The target is a DUF3127 domain-containing protein.

Target sequence: MKGTIVAQITQIAETQKIGENNFRVREFLLKTVEEYPNFYKAQVTGEKTDILEDFKPGDVVKMKCNLKGREYQNKELQYDVFMSLNVWTIEHNH

Starting minibinder: GLSLKEMIKKIKKDLDEIVDMLQEINEMMDEEEEEDEDDDVEFFFGLPLLFKLMKATEKLKKSSPSEAEKIYNQIMKAAKKLKKFLKNLKKKLQ

Folding the sequences together gives this model.
Amino acid sequence: MKGTIVAQITQIAETQKIGENNFRVREFLLKTVEEYPNFYKAQVTGEKTDILEDFKPGDVVKMKCNLKGREYQNKELQYDVFMSLNVWTIEHNH
Amino acid sequence: GLSLKEMIKKIKKDLDEIVDMLQEINEMMDEEEEEDEDDDVEFFFGLPLLFKLMKATEKLKKSSPSEAEKIYNQIMKAAKKLKKFLKNLKKKLQ
Repeated sequence: MKGTIVAQITQIAETQKIGENNFRVREFLLKTVEEYPNFYKAQVTGEKTDILEDFKPGDVVKMKCNLKGREYQNKELQYDVFMSLNVWTIEHNH
Repeated sequence: GLSLKEMIKKIKKDLDEIVDMLQEINEMMDEEEEEDEDDDVEFFFGLPLLFKLMKATEKLKKSSPSEAEKIYNQIMKAAKKLKKFLKNLKKKLQ
């Protein structure tokens, strides 16, 4: 599923650096601007973590996203689904 | 037997390889397509597995000698599986 999300950033986690090459991961939380809001958790990796330096909690942003899933077998050999909200672009929404 | 120090050294080597592959795959995904990447869900499926390995490694550092070998073997088995998963993902992107 592909779409555009307009939401307020509620939290931006610190960039997590992993290994000697400093592979970077950064999470951020979002709340839609609605009477009955929805909430999302998103992640960016690598160089895209630097883009979040231009944003702060409270900012309203416009994002191009997709929601994708992967089926897998868990430890009990039961099928489960991993879902990910993937953000391609993020910009301030005026 | 391996000492705890030797166990940690072997695990770190595998973790560094995993992180290097994640960095390479992330760069390949950034170069290939900017808006519609079907392989991105596979990449984000790999991140929790890496974090689980890192958490298990910290548990190993605090384990008793009687538990250390079991935890080490579990980590090495999971690391081998994650390396195979990432190698396959890298091939799909080439």

All structures here are computed, and the effect of each sequence change is predicted from them rather than measured.

## Variant 1

The binder receives Asp20→Thr in helix 1, with Leu47→Gln and Lys52→Asp in helix 2. Together they are expected to hurt. Neither the starting design nor the variant can be placed reliably on the target, so no contact explains the loss, and the start remains the best design so far.

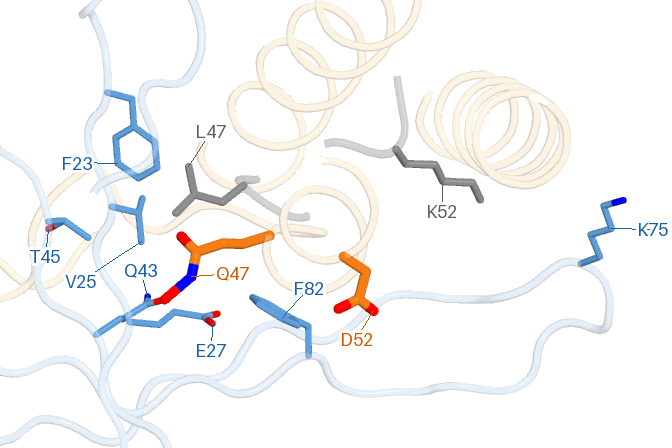
Leu47→Gln and Lys52→Asp, with old side chains in gray, new ones in orange, and target residues including Phe23, Val25 and Lys75 in blue. Each close-up shows one of several predicted models, with close polar atoms joined by dashes; the discussion ignores those that don't recur across predictions.

## Variant 2

With Asp40→Val and Glu42→Tyr in helix 2 and Phe85→Leu in helix 3, the modelled interface deteriorates. The binder trades acidic side chains for more hydrophobic ones and loses a ring in helix 3. Its position on the target stays uncertain, and the replacements are dropped.

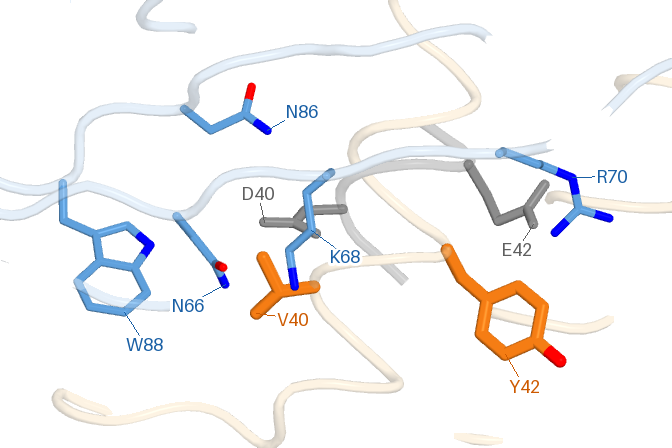
Asp40→Val and Glu42→Tyr, with target residues including Lys68, Arg70 and Trp88.

## Variant 3

Asp36→Pro, in the loop after helix 1, accompanies Phe44→Ala and Leu47→Phe in helix 2. The combination is expected to hurt and is set aside. Proline restricts the backbone, while the other changes in effect move an aromatic ring one turn along the helix, but no dependable binding arrangement emerges.

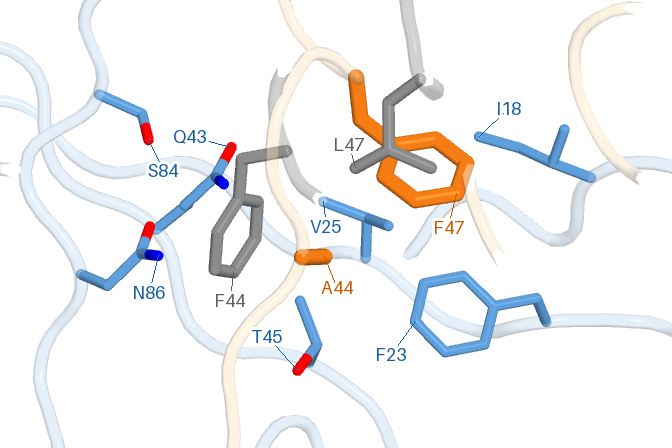
Phe44→Ala and Leu47→Phe near the target's Phe23, Val25, Gln43 and Asn86.

## Variant 4

This variant combines Glu35→Trp in the loop with Asp40→His and Lys52→Trp in helix 2. The modelled interface deteriorates, so the start is retained. Large rings can bury much surface when they meet a matching site, yet adding them here leaves the binder's placement unresolved.

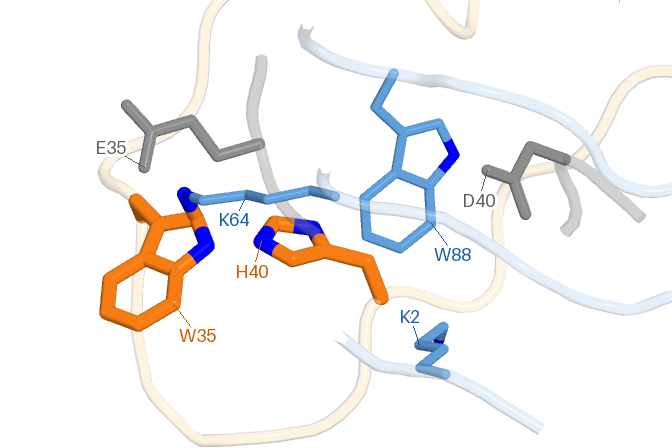
Asp40→His and Glu35→Trp with the target's Lys2, Lys64 and Trp88, the old binder superimposed on the new pose.

## Variant 5

Asn26→Leu in helix 1, together with Asp38→Met and Asp40→Trp in helix 2, is expected to hurt. All three exchange polar side chains for hydrophobic ones. The added nonpolar surface does not yield a well-defined complex, and none of the changes is kept.

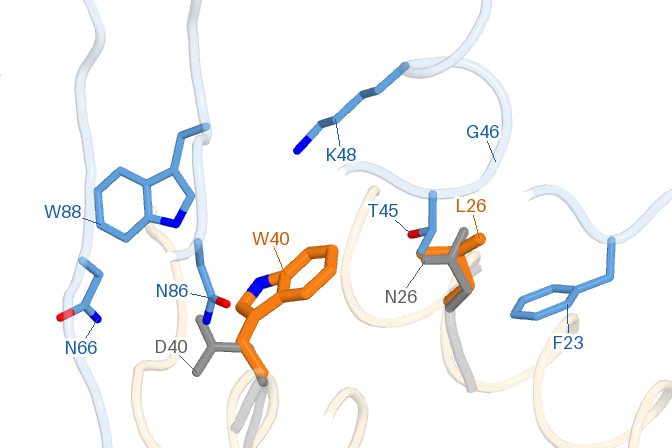
Asn26→Leu and Asp40→Trp, with target residues including Phe23, Thr45, Asn86 and Trp88.

## Variant 6

The replacements are Leu22→Met in helix 1, Glu34→Trp in the loop and Phe45→Leu in helix 2. Relative to the start, the modelled interface deteriorates, and the variant is discarded. The loop gains a ring and helix 2 loses one, but the docking is too uncertain to show which change matters.

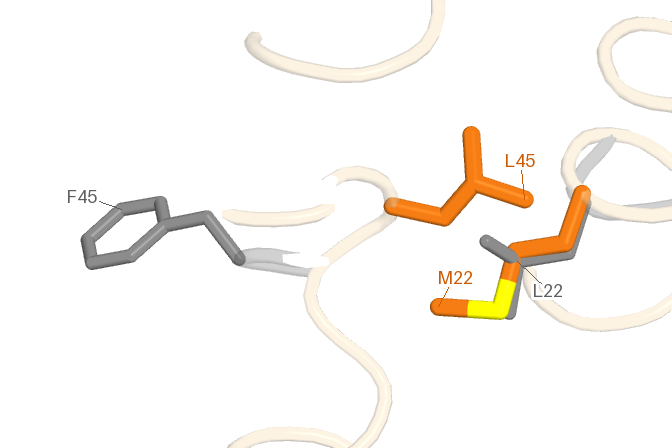
Phe45→Leu and Leu22→Met, with the old binder overlaid on the new pose and no target residue near enough to draw.

## Variant 7

Gln23→Trp in helix 1 joins Phe44→Trp and Phe45→Val in helix 2. These changes are expected to hurt and are not carried forward. Valine branches close to the backbone and generally suits helices poorly, although without a trustworthy model of the complex this is only a possible cause.

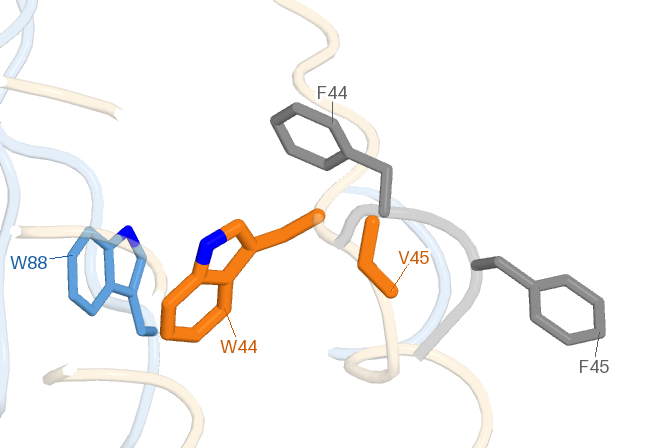
Phe44→Trp and Phe45→Val with the target's Trp88, the old binder aligned to the new pose.

## Variant 8

When Asp20→Tyr in helix 1 is combined with Asp40→Pro and Phe45→Leu in helix 2, the modelled interface deteriorates. Proline cannot donate a backbone hydrogen bond and may disturb the helix. There are no reliable contacts to interpret, and the start stays in place.

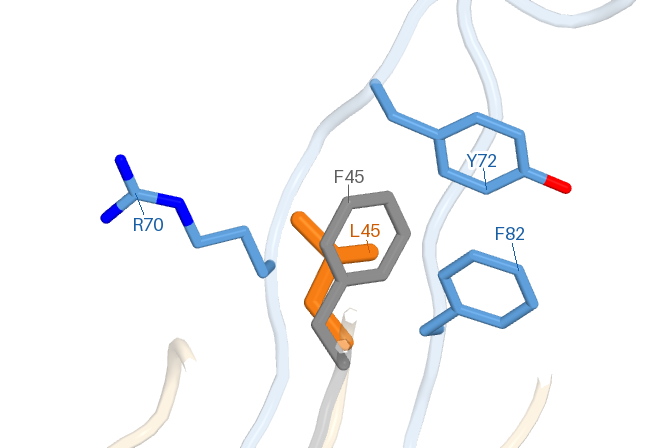
Phe45→Leu beside the target's Arg70, Tyr72 and Phe82.

## Variant 9

Glu34→Arg reverses a charge in the loop, while Phe45→Ser and Pro48→Ala alter helix 2. The set is expected to hurt and is dropped. Alanine normally suits a helix far better than proline, but in this company, removing the proline is not enough to settle the binder on the target.

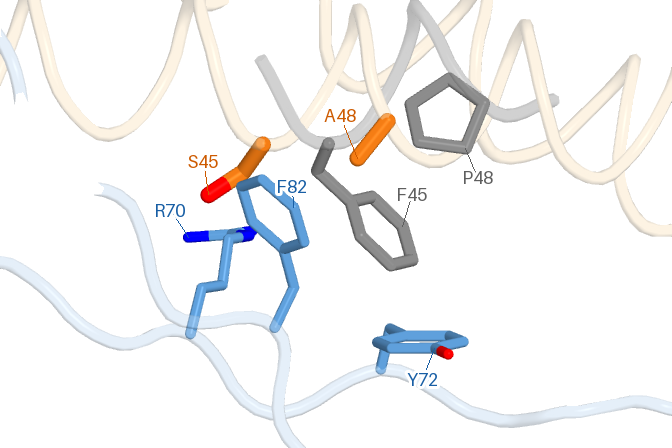
Phe45→Ser and Pro48→Ala with the target's Arg70, Tyr72 and Phe82.

## Variant 10

Lys12→Asn in helix 1 is paired with Pro48→Phe in helix 2. The modelled interface improves greatly, making this the best design so far.

The binder now adopts a well-defined position, with its Phe48 resting against Phe82 on a target strand. Binder Asn12 makes no consistent contact with the target. Position 48 is therefore the likelier source of the gain, although the replacements are not tested separately. Phenylalanine plausibly does two jobs there, restoring a normal helical backbone and offering a broad nonpolar face to an aromatic partner.

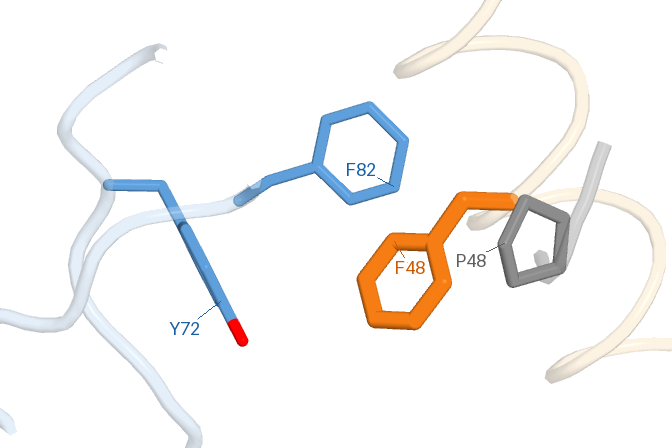
Pro48→Phe with the target's Tyr72 and Phe82.

## Variant 11

Glu35→Pro in the loop, Phe44→Tyr in helix 2 and Lys81→Asp in helix 3 leave the modelled interface about as good as before. They are not adopted.

Binder Pro35 still lies against the target's Trp88 but cannot make the glutamate's salt bridge to target Lys64. Binder Tyr44 keeps contact with target Gln43, Phe82 and Asn86 while losing Thr45, and binder position 81 has no lasting contact in either form. Elsewhere, binder Asp30 pairs with target Lys48, and binder Glu34 reaches target Lys2 and Trp88 as binder Asp40 leaves that ring. These gains and losses may cancel.

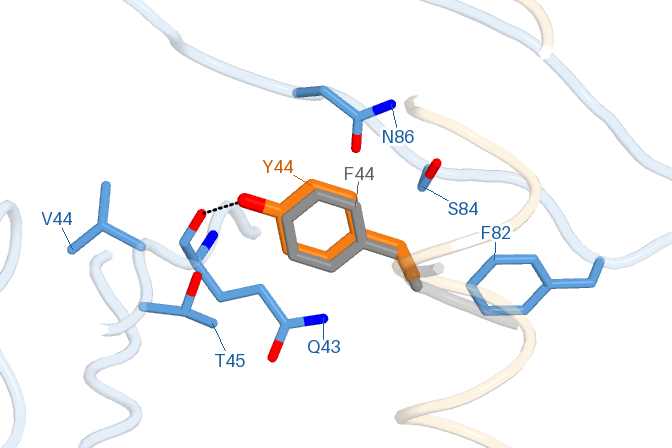
Phe44→Tyr among target residues including Gln43, Thr45, Phe82 and Asn86.

## Variant 12

Glu35→Pro is now combined with Glu42→Asn and Phe51→Met in helix 2. The variant is expected to make little difference, and the best design so far is unchanged.

The loop contacts shift as in variant 11, including the new salt bridges to target Lys2 and Lys48, which points to the shared proline as their cause. Binder Asn42 makes a hydrogen bond to target Arg70 in place of a salt bridge. Binder Met51 retains the phenylalanine's contact with target Ile18 but not with Gln16. A neutral polar partner for the arginine thus seems tolerable, at least alongside the altered loop.

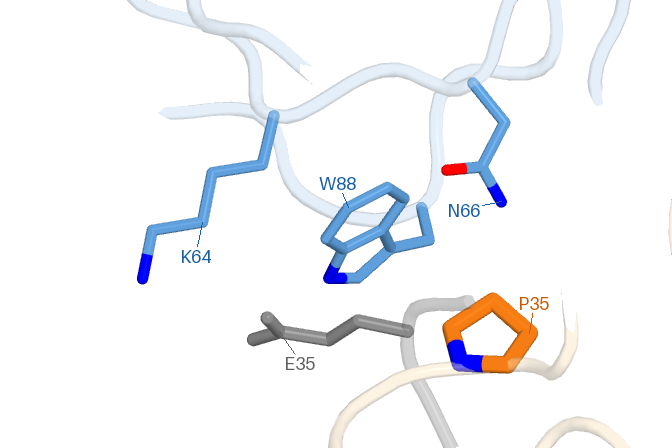
Glu35→Pro with the target's Lys64, Asn66 and Trp88.

## Variant 13

The binder takes Asp36→Ala in the loop and Glu42→Ile and Leu47→Met in helix 2. The modelled interface deteriorates sharply, and all three are discarded.

Binder Ile42 only grazes target Arg70, where glutamate lay alongside it and formed a salt bridge. A hydrocarbon side chain offers neither a countercharge nor a hydrogen bond, which plausibly contributes to the loss. Binder Met47 adds target Phe23 to the leucine's contact with Val25, while binder Ala36 gives up a marginal contact with target Trp88. The binder's Phe85 now meets target Arg70, but its Asp40 and Met54 lose target Trp88 and Ile18 respectively, suggesting a wider change in fit.

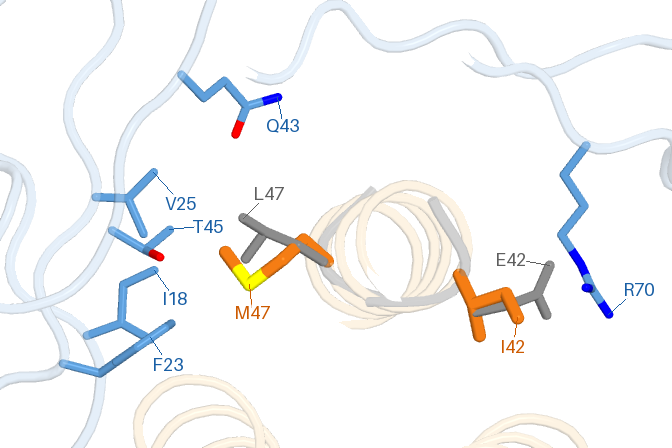
Leu47→Met and Glu42→Ile, with target residues including Phe23, Val25 and Arg70.

## Variant 14

Val19→Lys in helix 1, Asp40→Glu in helix 2 and Pro65→Gly in helix 3 are together expected to hurt. None is kept.

Binder Val19 sits against target Ile18 and Phe23, whereas lysine touches only Ile18 and brings a charge to a nonpolar patch. Binder Glu40 stays against target Asn86 but loses Trp88 and the hydrogen bond to Asn66. Binder position 65 makes no regular contact before or after. Hydrogen bonds from binder Asp20 to target Asn21 and from binder Asn26 to target Thr45 also disappear. Helix 1 may therefore sit less well, even though binder Asp16 no longer crowds the like-charged target Glu20.

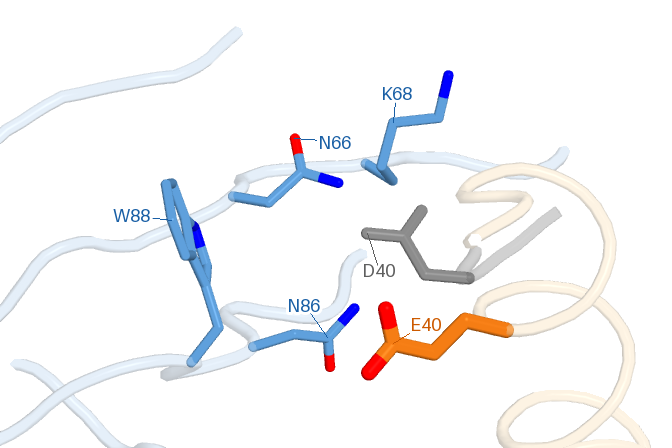
Asp40→Glu with the target's Asn66, Lys68, Asn86 and Trp88.

## Variant 15

Asp16→Asn in helix 1 comes with Asp40→Met and Val41→Leu in helix 2. The combination is expected to help and becomes the best design so far.

Binder Asp16 held a negative charge near Glu20 in a target loop. Asparagine is similar in size but neutral, and forms a hydrogen bond to that glutamate. Binder Met40 gives up the hydrogen bond to target Asn66 while keeping contact with Asn86 and Trp88, now through a nonpolar side chain suited to the tryptophan ring. Binder Leu41 preserves the valine's contacts with target Lys68 and Gly69 and extends to Phe82. Elsewhere, binder Val19 gains target Gly19 and binder Met54 loses target Ile18. Each replacement could contribute, but their shares cannot be separated.

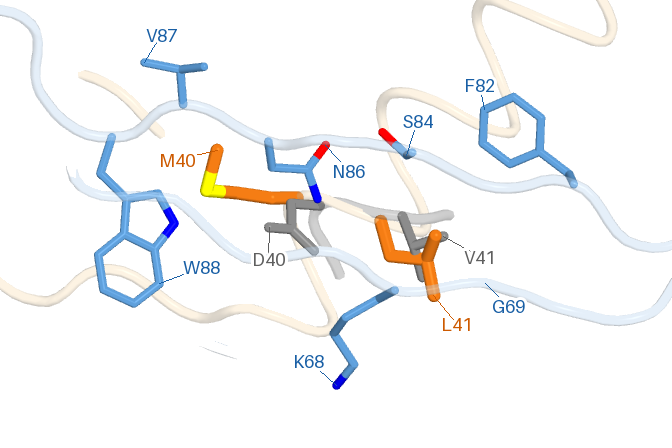
Val41→Leu and Asp40→Met, with target residues including Lys68, Phe82, Asn86 and Trp88.

## Variant 16

With Gln23→Asp in helix 1 and Glu42→Trp in helix 2, the modelled interface deteriorates severely. The pair is dropped.

Binder Trp42 still lies against target Arg70, but the salt bridge is gone, and a bulky ring may be a poor substitute for a compact polar partner. Binder Asp23 touches target Phe23 as the glutamine did, though it now places a charge against a nonpolar ring. Binder Val19 also loses target Gly19. Either replacement could be costly even though both remain in contact.

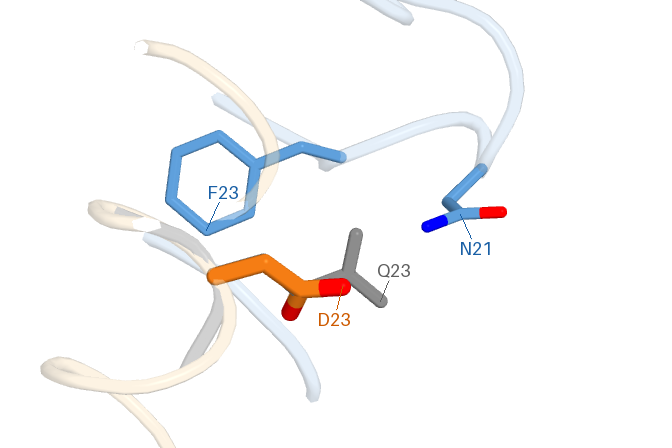
Gln23→Asp beside the target's Asn21 and Phe23.

## Variant 17

Both replacements, Glu42→Gln and Leu47→Phe, fall in helix 2. They are expected to hurt greatly and are not retained.

Binder Gln42 reduces the salt bridge with target Arg70 to a hydrogen bond. Asparagine did the same in variant 12 without a net penalty, so the lost charge may not be the whole explanation. Binder Phe47 touches target Ile18, Phe23 and Thr45 as well as the leucine's partner Val25, while binder Phe51 loses target Gln16. The larger ring may crowd this region, in which case its extra contacts reflect a poorer fit.

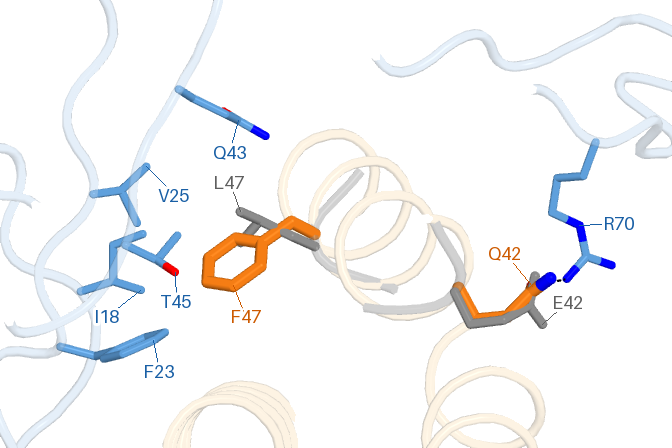
Leu47→Phe and Glu42→Gln, with target residues including Ile18, Phe23, Val25 and Arg70.

## Variant 18

Glu35→Pro in the loop is tried with Asp38→Tyr and Lys52→Glu in helix 2. The modelled interface improves, and all three pass into the best design so far.

Binder Pro35 maintains contact with target Trp88. As in variants 11 and 12, binder Asp30 and Glu34 gain salt bridges to target Lys48 and Lys2, suggesting that a stiffer loop positions these acids. Binder Tyr38 makes a hydrogen bond to target Lys68 in place of a salt bridge. Binder Glu52 has no persistent contact, where lysine only brushed target Tyr72 and Asn74. Binder Asn16 also gains a hydrogen bond to the backbone of target Glu20. Since the earlier Pro35 variants brought no net gain, the proline cannot take sole credit.

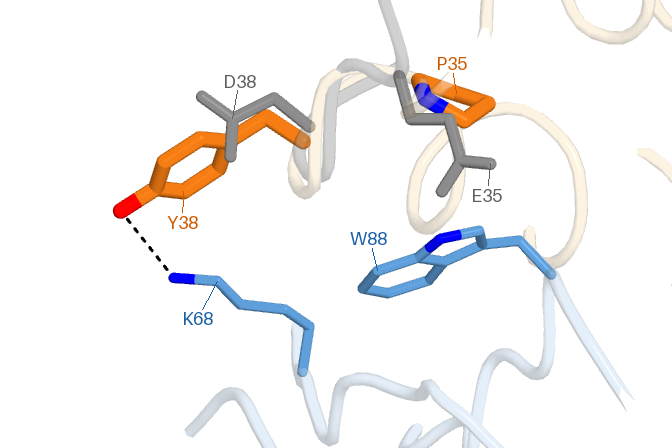
Glu35→Pro and Asp38→Tyr with the target's Lys68 and Trp88.

## Variant 19

Asn16→Val and Leu22→Phe in helix 1 accompany Phe48→Met in helix 2. This set is expected to hurt and is left out.

Binder Val16 loses the asparagine's hydrogen bonds to target Glu20 and only skims that loop. Binder Phe22 meets target Phe23 more fully than leucine did, but binder Phe43 loses the same ring, perhaps through competition. Binder Val19 loses target Gly19, while binder Phe51 gains target Val25. Binder Met48 keeps the contacts with target Tyr72 and Phe82, though without an aromatic face. The lost hydrogen bonds are a plausible cause, but are not isolated.

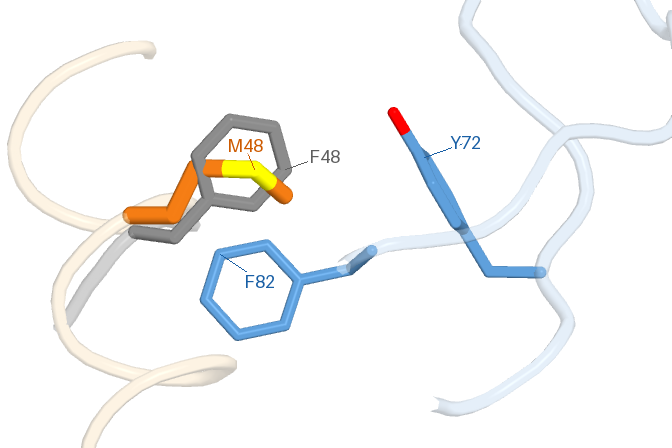
Phe48→Met beside the target's Tyr72 and Phe82.

## The final design

The best design overall is variant 18, whose modelled interface is greatly improved over the start. It carries Lys12→Asn, Asp16→Asn, Glu35→Pro, Asp38→Tyr, Asp40→Met, Val41→Leu, Pro48→Phe and Lys52→Glu.

Final sequence: GLSLKEMIKKINKDLNEIVDMLQEINEMMDEEEEPDEYDMLEFFFGLFLLFELMKATEKLKKSSPSEAEKIYNQIMKAAKKLKKFLKNLKKKLQ

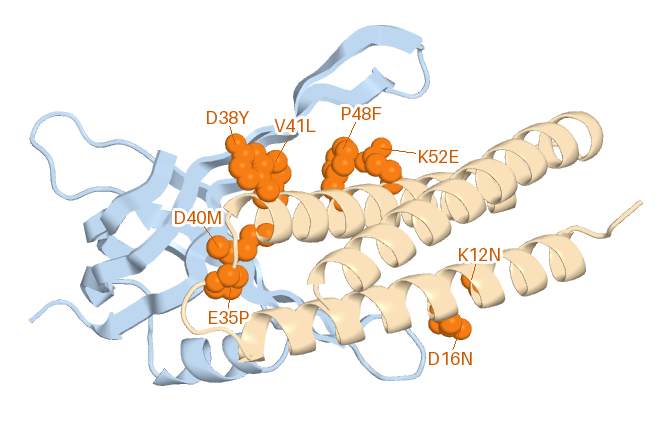
The whole final complex, with the target pale blue, the binder pale orange and side chains that differ from the start as orange spheres.

## What the target wants from a binder

The predictions favor a hydrophobic helix laid against the target's strands. Binder Leu41, Phe44, Phe45 and Phe48 gather around target Phe82, with the last two also meeting Tyr72. Binder Pro35 and Met40 supply nonpolar surface for target Trp88, while binder Val19, Phe43, Leu47, Phe51 and Met54 cover the target's Ile18, Phe23 and Val25.

Around these patches, the predictions favor matched polar groups. Binder position 16 suits a neutral hydrogen-bond donor facing target Glu20, and binder Asp20, Asn26 and Tyr38 bond to target Asn21, Thr45 and Lys68 respectively. Acids at binder positions 30, 34, 37 and 42 pair in turn with target Lys48, Lys2, Lys68 and Arg70.

On the binder, the predictions argue against proline at 48, an acid or valine at 16, lysine at 19, aspartate at 23 and hydrophobic side chains at 42. They also favor keeping Phe45 and Leu47, since every variant that alters either is expected to hurt. All of these preferences come from replacements made in combination, so each remains an inference about its position.